# Reading the interface between a minibinder and a CYTH domain-containing protein

A phenylalanine sat on a loop of the target, a CYTH domain-containing protein, close to strands bearing arginines and glutamates. A 91-residue minibinder faced this mixed surface with its second and third helices.

Target sequence: MKIRIKGNSVRFRLTQSEVKRLSETGSVQEITEFGTHIFQYRVQLMKGIQNLQAAYIQNGITLSIPETDGKNWFLTETVGFEHEMPLPEGKNLHLLLEKDFACLDNTSEDQSDNYPNPKLQC

Starting binder sequence: SILQRIMAALERLMALTEGETRMYFRFALSRLEDVEDSEERGGPAAERRGIYQMISGVLRSQRPAMVRVMSAEARGHFARFLALFDQAIAV

Here is the predicted structure of the unmutated complex.
């Protein structure tokens, strides 16, 4: 699982097994350890919401996807979801959740669980 | 720059499209941010080419479904947009 935070922008990228786990169990998470403290980033299904939403809770960031979108996402061709979550004073938090596709010239990381680049190796 | 031309074409396509088709262009925009980050930190050109190739591959695989719901104007812009990736890859 990858997370990118840049100002009021939070992006999650999930591999094939992580998208499957989200659909099957309702959540998928990763932890970064700092000794006695942890940072957690998690994606979860949520009933009763219409759009992505995020909260700073449980020592990290939790991204919630509507259950209607996330429950079968593994089975679809849909590449991702986006929402501009309103913040106070007319600000927004940009949220992006996407499938992590392999790149041809990226040899610095393990991409074996990434989504394959259609008709091209990445 | 080719990146500036790609970004301008993408803005036009997002204005001309909606729903799931527009989401594929938002996906492309997200990956183009990785290209911008690569340029800012002075990363290798091969890294940026790999990203352009991946965007082009994903969009071309979805093109039959996307064009079925596009206007003729949007289809024209989409064809030119994809051609820009060929230029960006060819360096």

All structures and binding changes described here were predicted by computation, not observed in an experiment. Each step edited the current lead, meaning the best design so far, and was judged against it.

## The charged strands and the neighbouring loop

The first step changed binder Asp34 to Trp and Met54 to Arg, and came out behind in the prediction. Asp34, on helix 2, had formed salt bridges with target Arg11 and Arg13, while Met54, on helix 3, had rested against target Phe101 and Cys103. The variant could not be placed reliably on the target. Losing the charge pairing or putting a charge on a nonpolar patch could each have hurt, and the starting design remained the current lead.

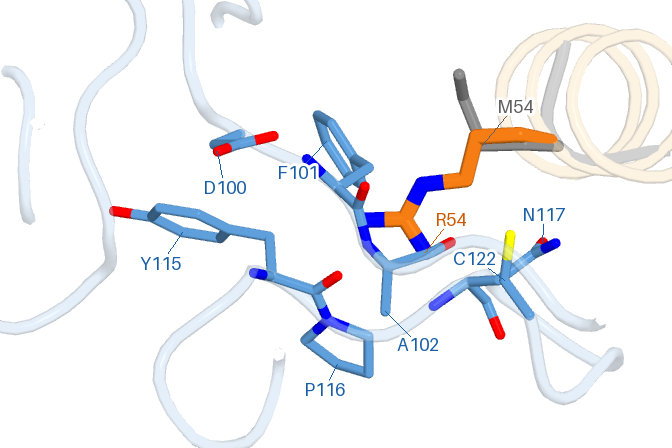
Met54 to Arg, laid onto the earlier design's pose, with the old side chain in gray, the new one in orange and target residues, including Phe101 and Asn117, in blue. Each close-up shows one of several predicted models, with close polar atoms joined by dashes; only those that persist from model to model count as bonds in the text.

Binder Arg31 to His, together with Ala65 to Lys, came out ahead in the prediction. Arg31 had made salt bridges with target Glu98 and Asp100 and a hydrogen bond to the backbone of target Lys99, but it also pressed a positive charge against target Arg13. His31 kept touching that arginine and hydrogen-bonded to it, while Lys65 on helix 3 only grazed target Glu77. Relief of repulsion may have outweighed the lost bridges, though neither edit was tested alone. Both were carried forward.

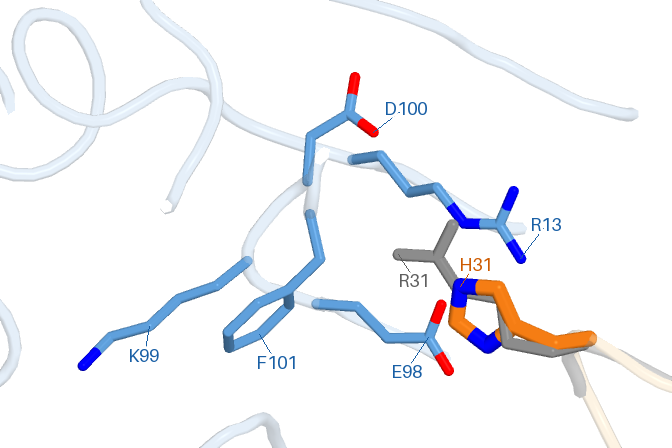
Arg31 to His among target Arg13, Glu98, Lys99 and Asp100.

## Along helix 2 and out to the binder's tail

Changing binder Met23 to Ser and Tyr24 to Gln put the design behind in the prediction. Met23 had lain across target Gly80, Phe81 and Glu82, where serine found no lasting contact. Tyr24 had leaned on target Val79, which glutamine merely brushed. Binder Arg49 gained a salt bridge with target Asp105, but other contacts slipped, including that of binder Met54 with target Cys103. Reduced nonpolar contact was a plausible cost of the pair.

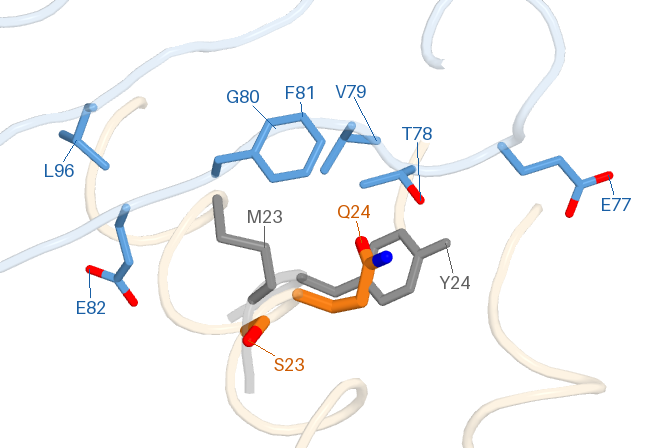
Met23 to Ser and Tyr24 to Gln along the target stretch from Glu77 to Glu82.

The step combining binder Glu20 to Asn with Asp37 to Ser came out behind in the prediction. Glu20 had only skimmed target Thr78, whereas Asp37 had made salt bridges with target Arg4 and Lys6. Neither replacement held a steady contact. The lost bridges seemed the likelier cause, although the pairing left that unproven.

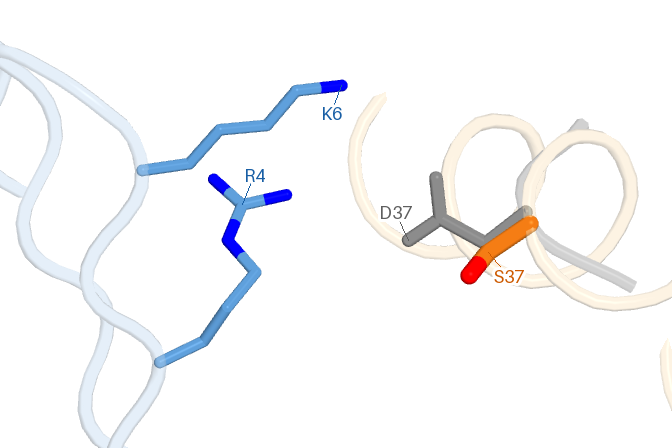
Asp37 to Ser opposite target Arg4 and Lys6.

Val91 to Gln, at the binder's C-terminus, came out about level in the prediction. Neither side chain engaged the target, which fitted the lack of effect. The current lead kept its valine.

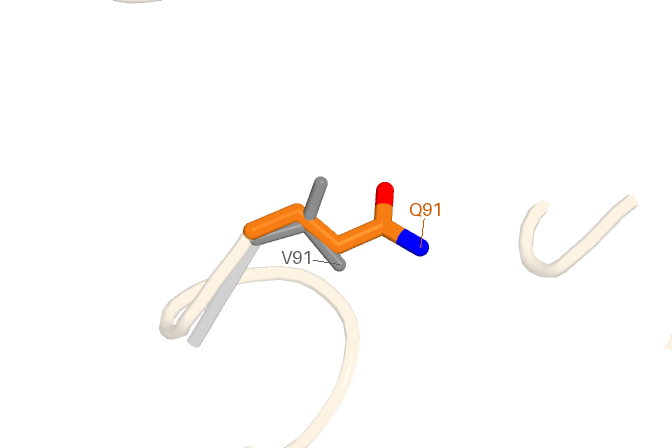
Val91 to Gln, with no target residue near enough to draw.

With binder Met23 to Ile and Glu39 to Ala, the prediction was again roughly level. Isoleucine covered target Gly80, Phe81 and Glu82 as methionine had, and position 39 had no steady partner before or after. Another medium-sized hydrophobic side chain could apparently do the job at position 23. Neither edit was kept.

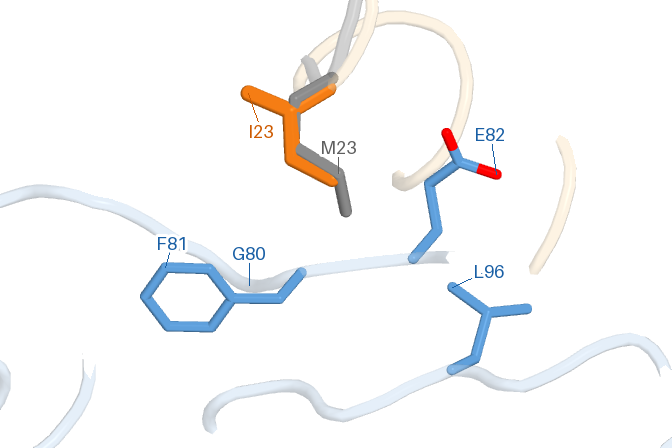
Met23 to Ile against target Gly80, Phe81, Glu82 and Leu96.

## The contact faces of helices 2 and 3

Binder Gly50 to Met came out behind in the prediction. The glycine, on helix 3, had lightly touched target Cys103 and Leu104. Methionine settled against target Leu104 and Asp105, but binder Arg26 lost its contact with target Leu96, and binder Ser30 its hydrogen bond to target Arg11. Added bulk on one helix may have shifted the other, so a new contact need not be a net gain.

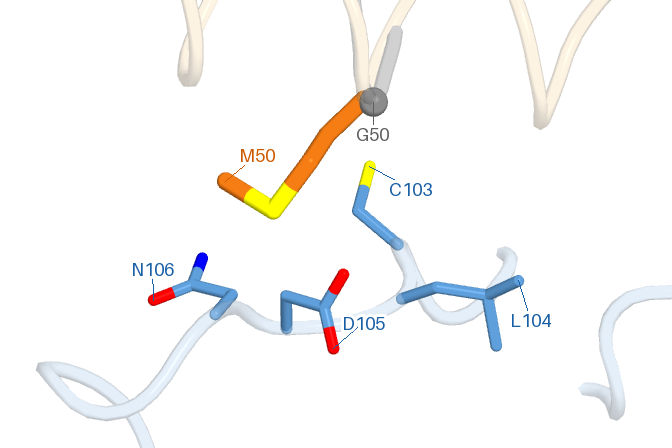
Gly50 to Met beside target Cys103, Leu104 and Asp105.

The edit of binder Met23 to Trp fell far behind in the prediction. Methionine had fitted over target Gly80, Phe81 and Glu82, but the variant yielded no dependable bound arrangement. Since isoleucine had been tolerated, the large, rigid indole ring probably exceeded the available space.

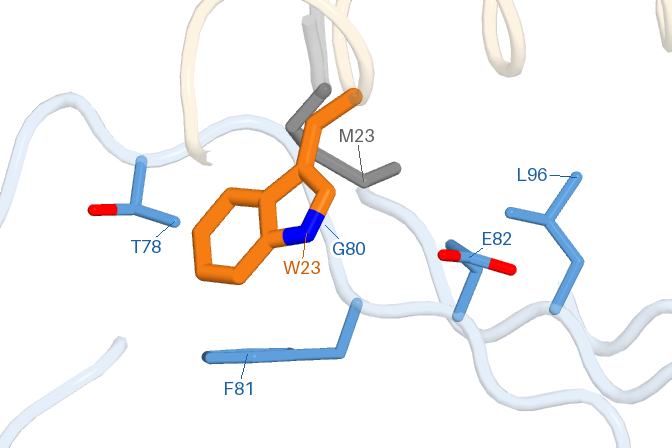
Met23 to Trp near target Gly80, Phe81, Glu82 and Leu96.

Pairing binder Arg26 to His with Asp34 to Tyr also left the design far behind in the prediction. Arg26 had stretched along target Glu82, His94 and Leu96, forming a salt bridge with the glutamate, and Asp34 had paired with target Arg11 and Arg13. The variant's placement was too uncertain to assign new contacts. Removing complementary charges at separate points on helix 2 may have unseated it.

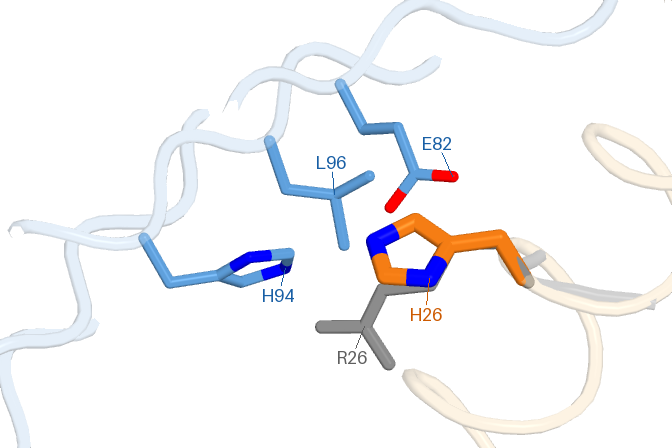
Arg26 to His, laid onto the earlier design's pose, with target Glu82, His94 and Leu96.

Binder Met54 to Thr finished about even in the prediction. Methionine had nestled against target Phe101, Cys103 and Asn117, whereas threonine hydrogen-bonded to target Asn117 and the backbone of target Ala102. Binder Gln62 lost a hydrogen bond to target Glu77. The new polar contacts seemed to offset the losses, and the current lead retained Met54.

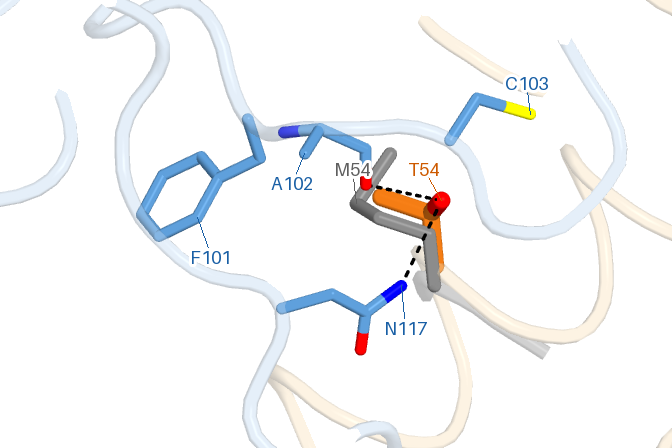
Met54 to Thr beside target Phe101, Ala102, Cys103 and Asn117.

## Helix 1, away from the contact surface

The next step, binder Leu10 to Ala, came out ahead in the prediction. Neither residue had a steady contact with the target, yet new ones appeared along helix 2. Binder Glu20 hydrogen-bonded to target Thr78, binder Arg22 formed a salt bridge with target Glu82, and binder Tyr24 hydrogen-bonded to the backbone of target Glu77. A smaller side chain may have let the helices settle differently, though the contacts did not reveal how. Ala10 joined His31 and Lys65 in the current lead.

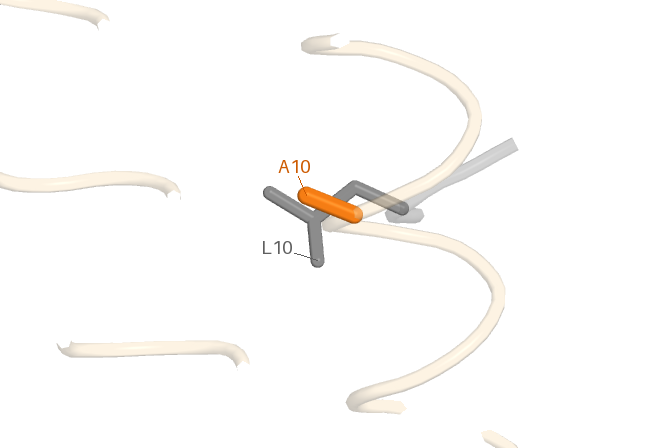
Leu10 to Ala, with no target residue close enough to show.

## Across the target's strands and flanking loops

Binder Ser30 to Arg came out far behind in the prediction. The small serine had been hydrogen-bonded to target Arg11, Arg13 and Glu98, and with arginine no trustworthy complex emerged. A long, positive side chain probably crowded this network and repelled the target's arginines.

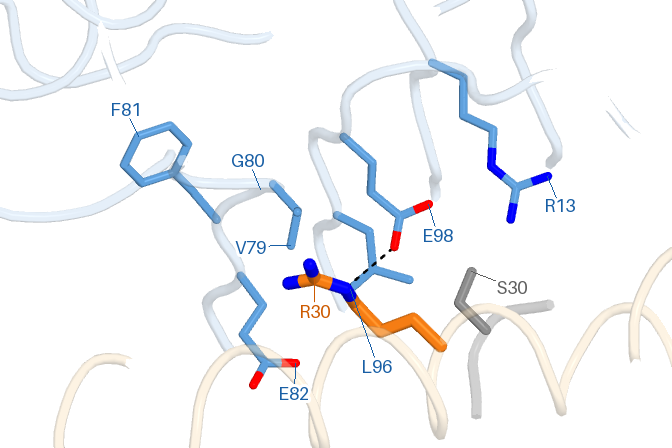
Ser30 to Arg amid target residues including Arg13, Leu96 and Glu98.

Made alone, binder Arg26 to His landed behind in the prediction. Histidine still touched target Glu82 but gave up the salt bridge to it and the contact with target Leu96. The bridge from binder Arg22 and the hydrogen bond from binder Tyr24 vanished too. Arginine's length and charge both appeared useful. The setback was milder than when Asp34 to Tyr had accompanied this edit, hinting that Asp34 mattered as well, although the current lead had changed in between.

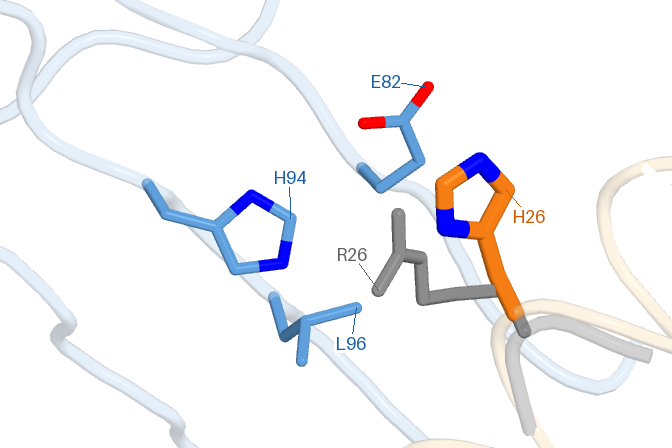
Arg26 to His facing target Glu82, His94 and Leu96.

The prediction placed binder Gly50 to Arg behind the current lead. Glycine had skimmed target Cys103, Leu104 and Asp105, whereas arginine found no stable partner. Binder Gln53 and Met54 also parted from target Leu104 and Cys103, respectively. Taken with the methionine result, this suggested that the target loop left little room for a long side chain here.

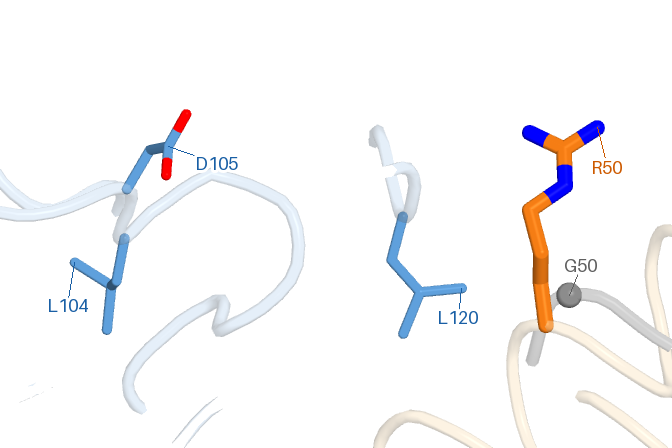
Gly50 to Arg near target Leu104, Asp105 and Leu120.

Changing binder Phe27 to Tyr came out behind in the prediction. Both rings sat against target Val79, Glu98 and Phe101, and tyrosine added a hydrogen bond to the backbone of target Lys99. The contacts alone did not explain the result. One possibility was that taking the hydroxyl out of water cost more than the new bond repaid.

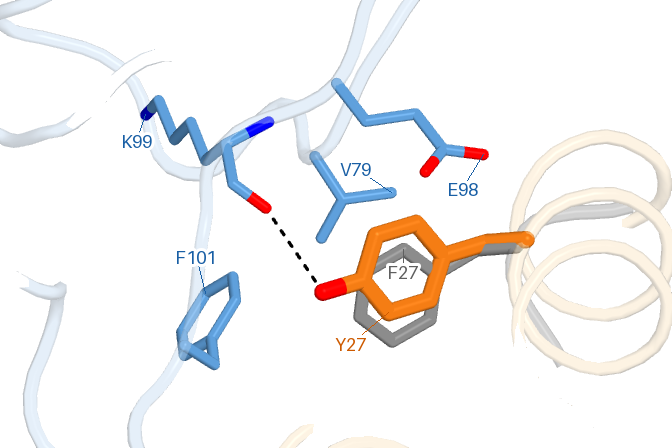
Phe27 to Tyr among target Val79, Glu98, Lys99 and Phe101.

Binder Tyr24 to Asn moved the design ahead in the prediction. Tyrosine had rested on target Val79 and hydrogen-bonded to the backbone of target Glu77, while asparagine only brushed the valine. Meanwhile, binder Gln62 switched its hydrogen bond from the side chain of target Glu77 to its backbone. The smaller residue may have allowed a better fit against this loop, though its own contacts offered no clear reason. The edit was kept.

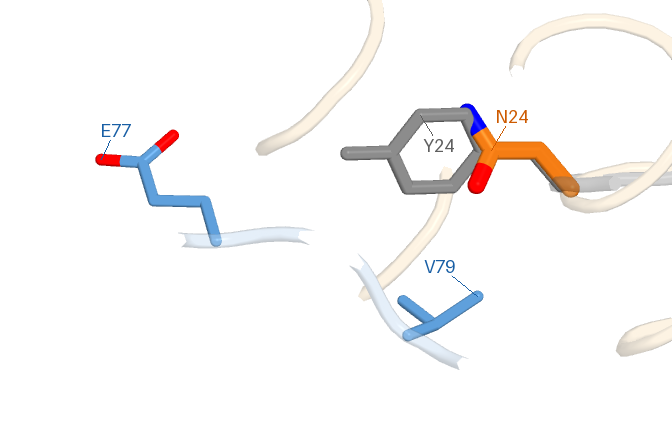
Tyr24 to Asn next to target Glu77 and Val79.

## The interface as a whole

The best design carried Leu10 to Ala, Tyr24 to Asn, Arg31 to His and Ala65 to Lys. It came out far ahead of the start in the prediction, with a confidently modelled interface.

Final binder sequence: SILQRIMAAAERLMALTEGETRMNFRFALSHLEDVEDSEERGGPAAERRGIYQMISGVLRSQRPKMVRVMSAEARGHFARFLALFDQAIAV

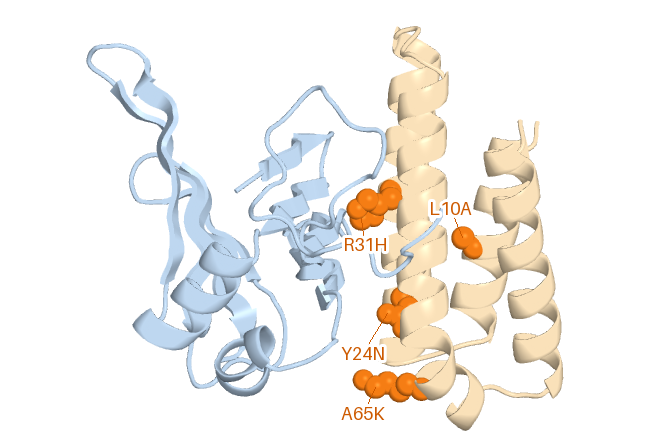
The final complex, with the target in pale blue, the binder in pale orange and the side chains that differ from the start as orange spheres.

The predictions favored a helix 2 that complemented the target's charges. That meant acidic binder residues at 33, 34 and 37 facing target Arg4, Arg11 and Arg13, with binder Arg22 and Arg26 near target Glu82. Between these groups, the preferred binder had a small hydrogen-bonding serine at 30 and histidine at 31, the latter tested only alongside Lys65.

For nonpolar contact, they favored a medium-sized hydrophobic residue at binder position 23 and phenylalanine at 27. Binder Met54 and Val58 joined that ring around target Phe101, with threonine tolerated at 54. Smaller residues were preferred at binder positions 10 and 24, and glycine at 50. The changes to avoid in the binder, by these predictions, were long side chains at 50, tryptophan at 23, a ring hydroxyl at 27, arginine at 30, histidine at 26 and, probably, loss of the acids at 34 and 37.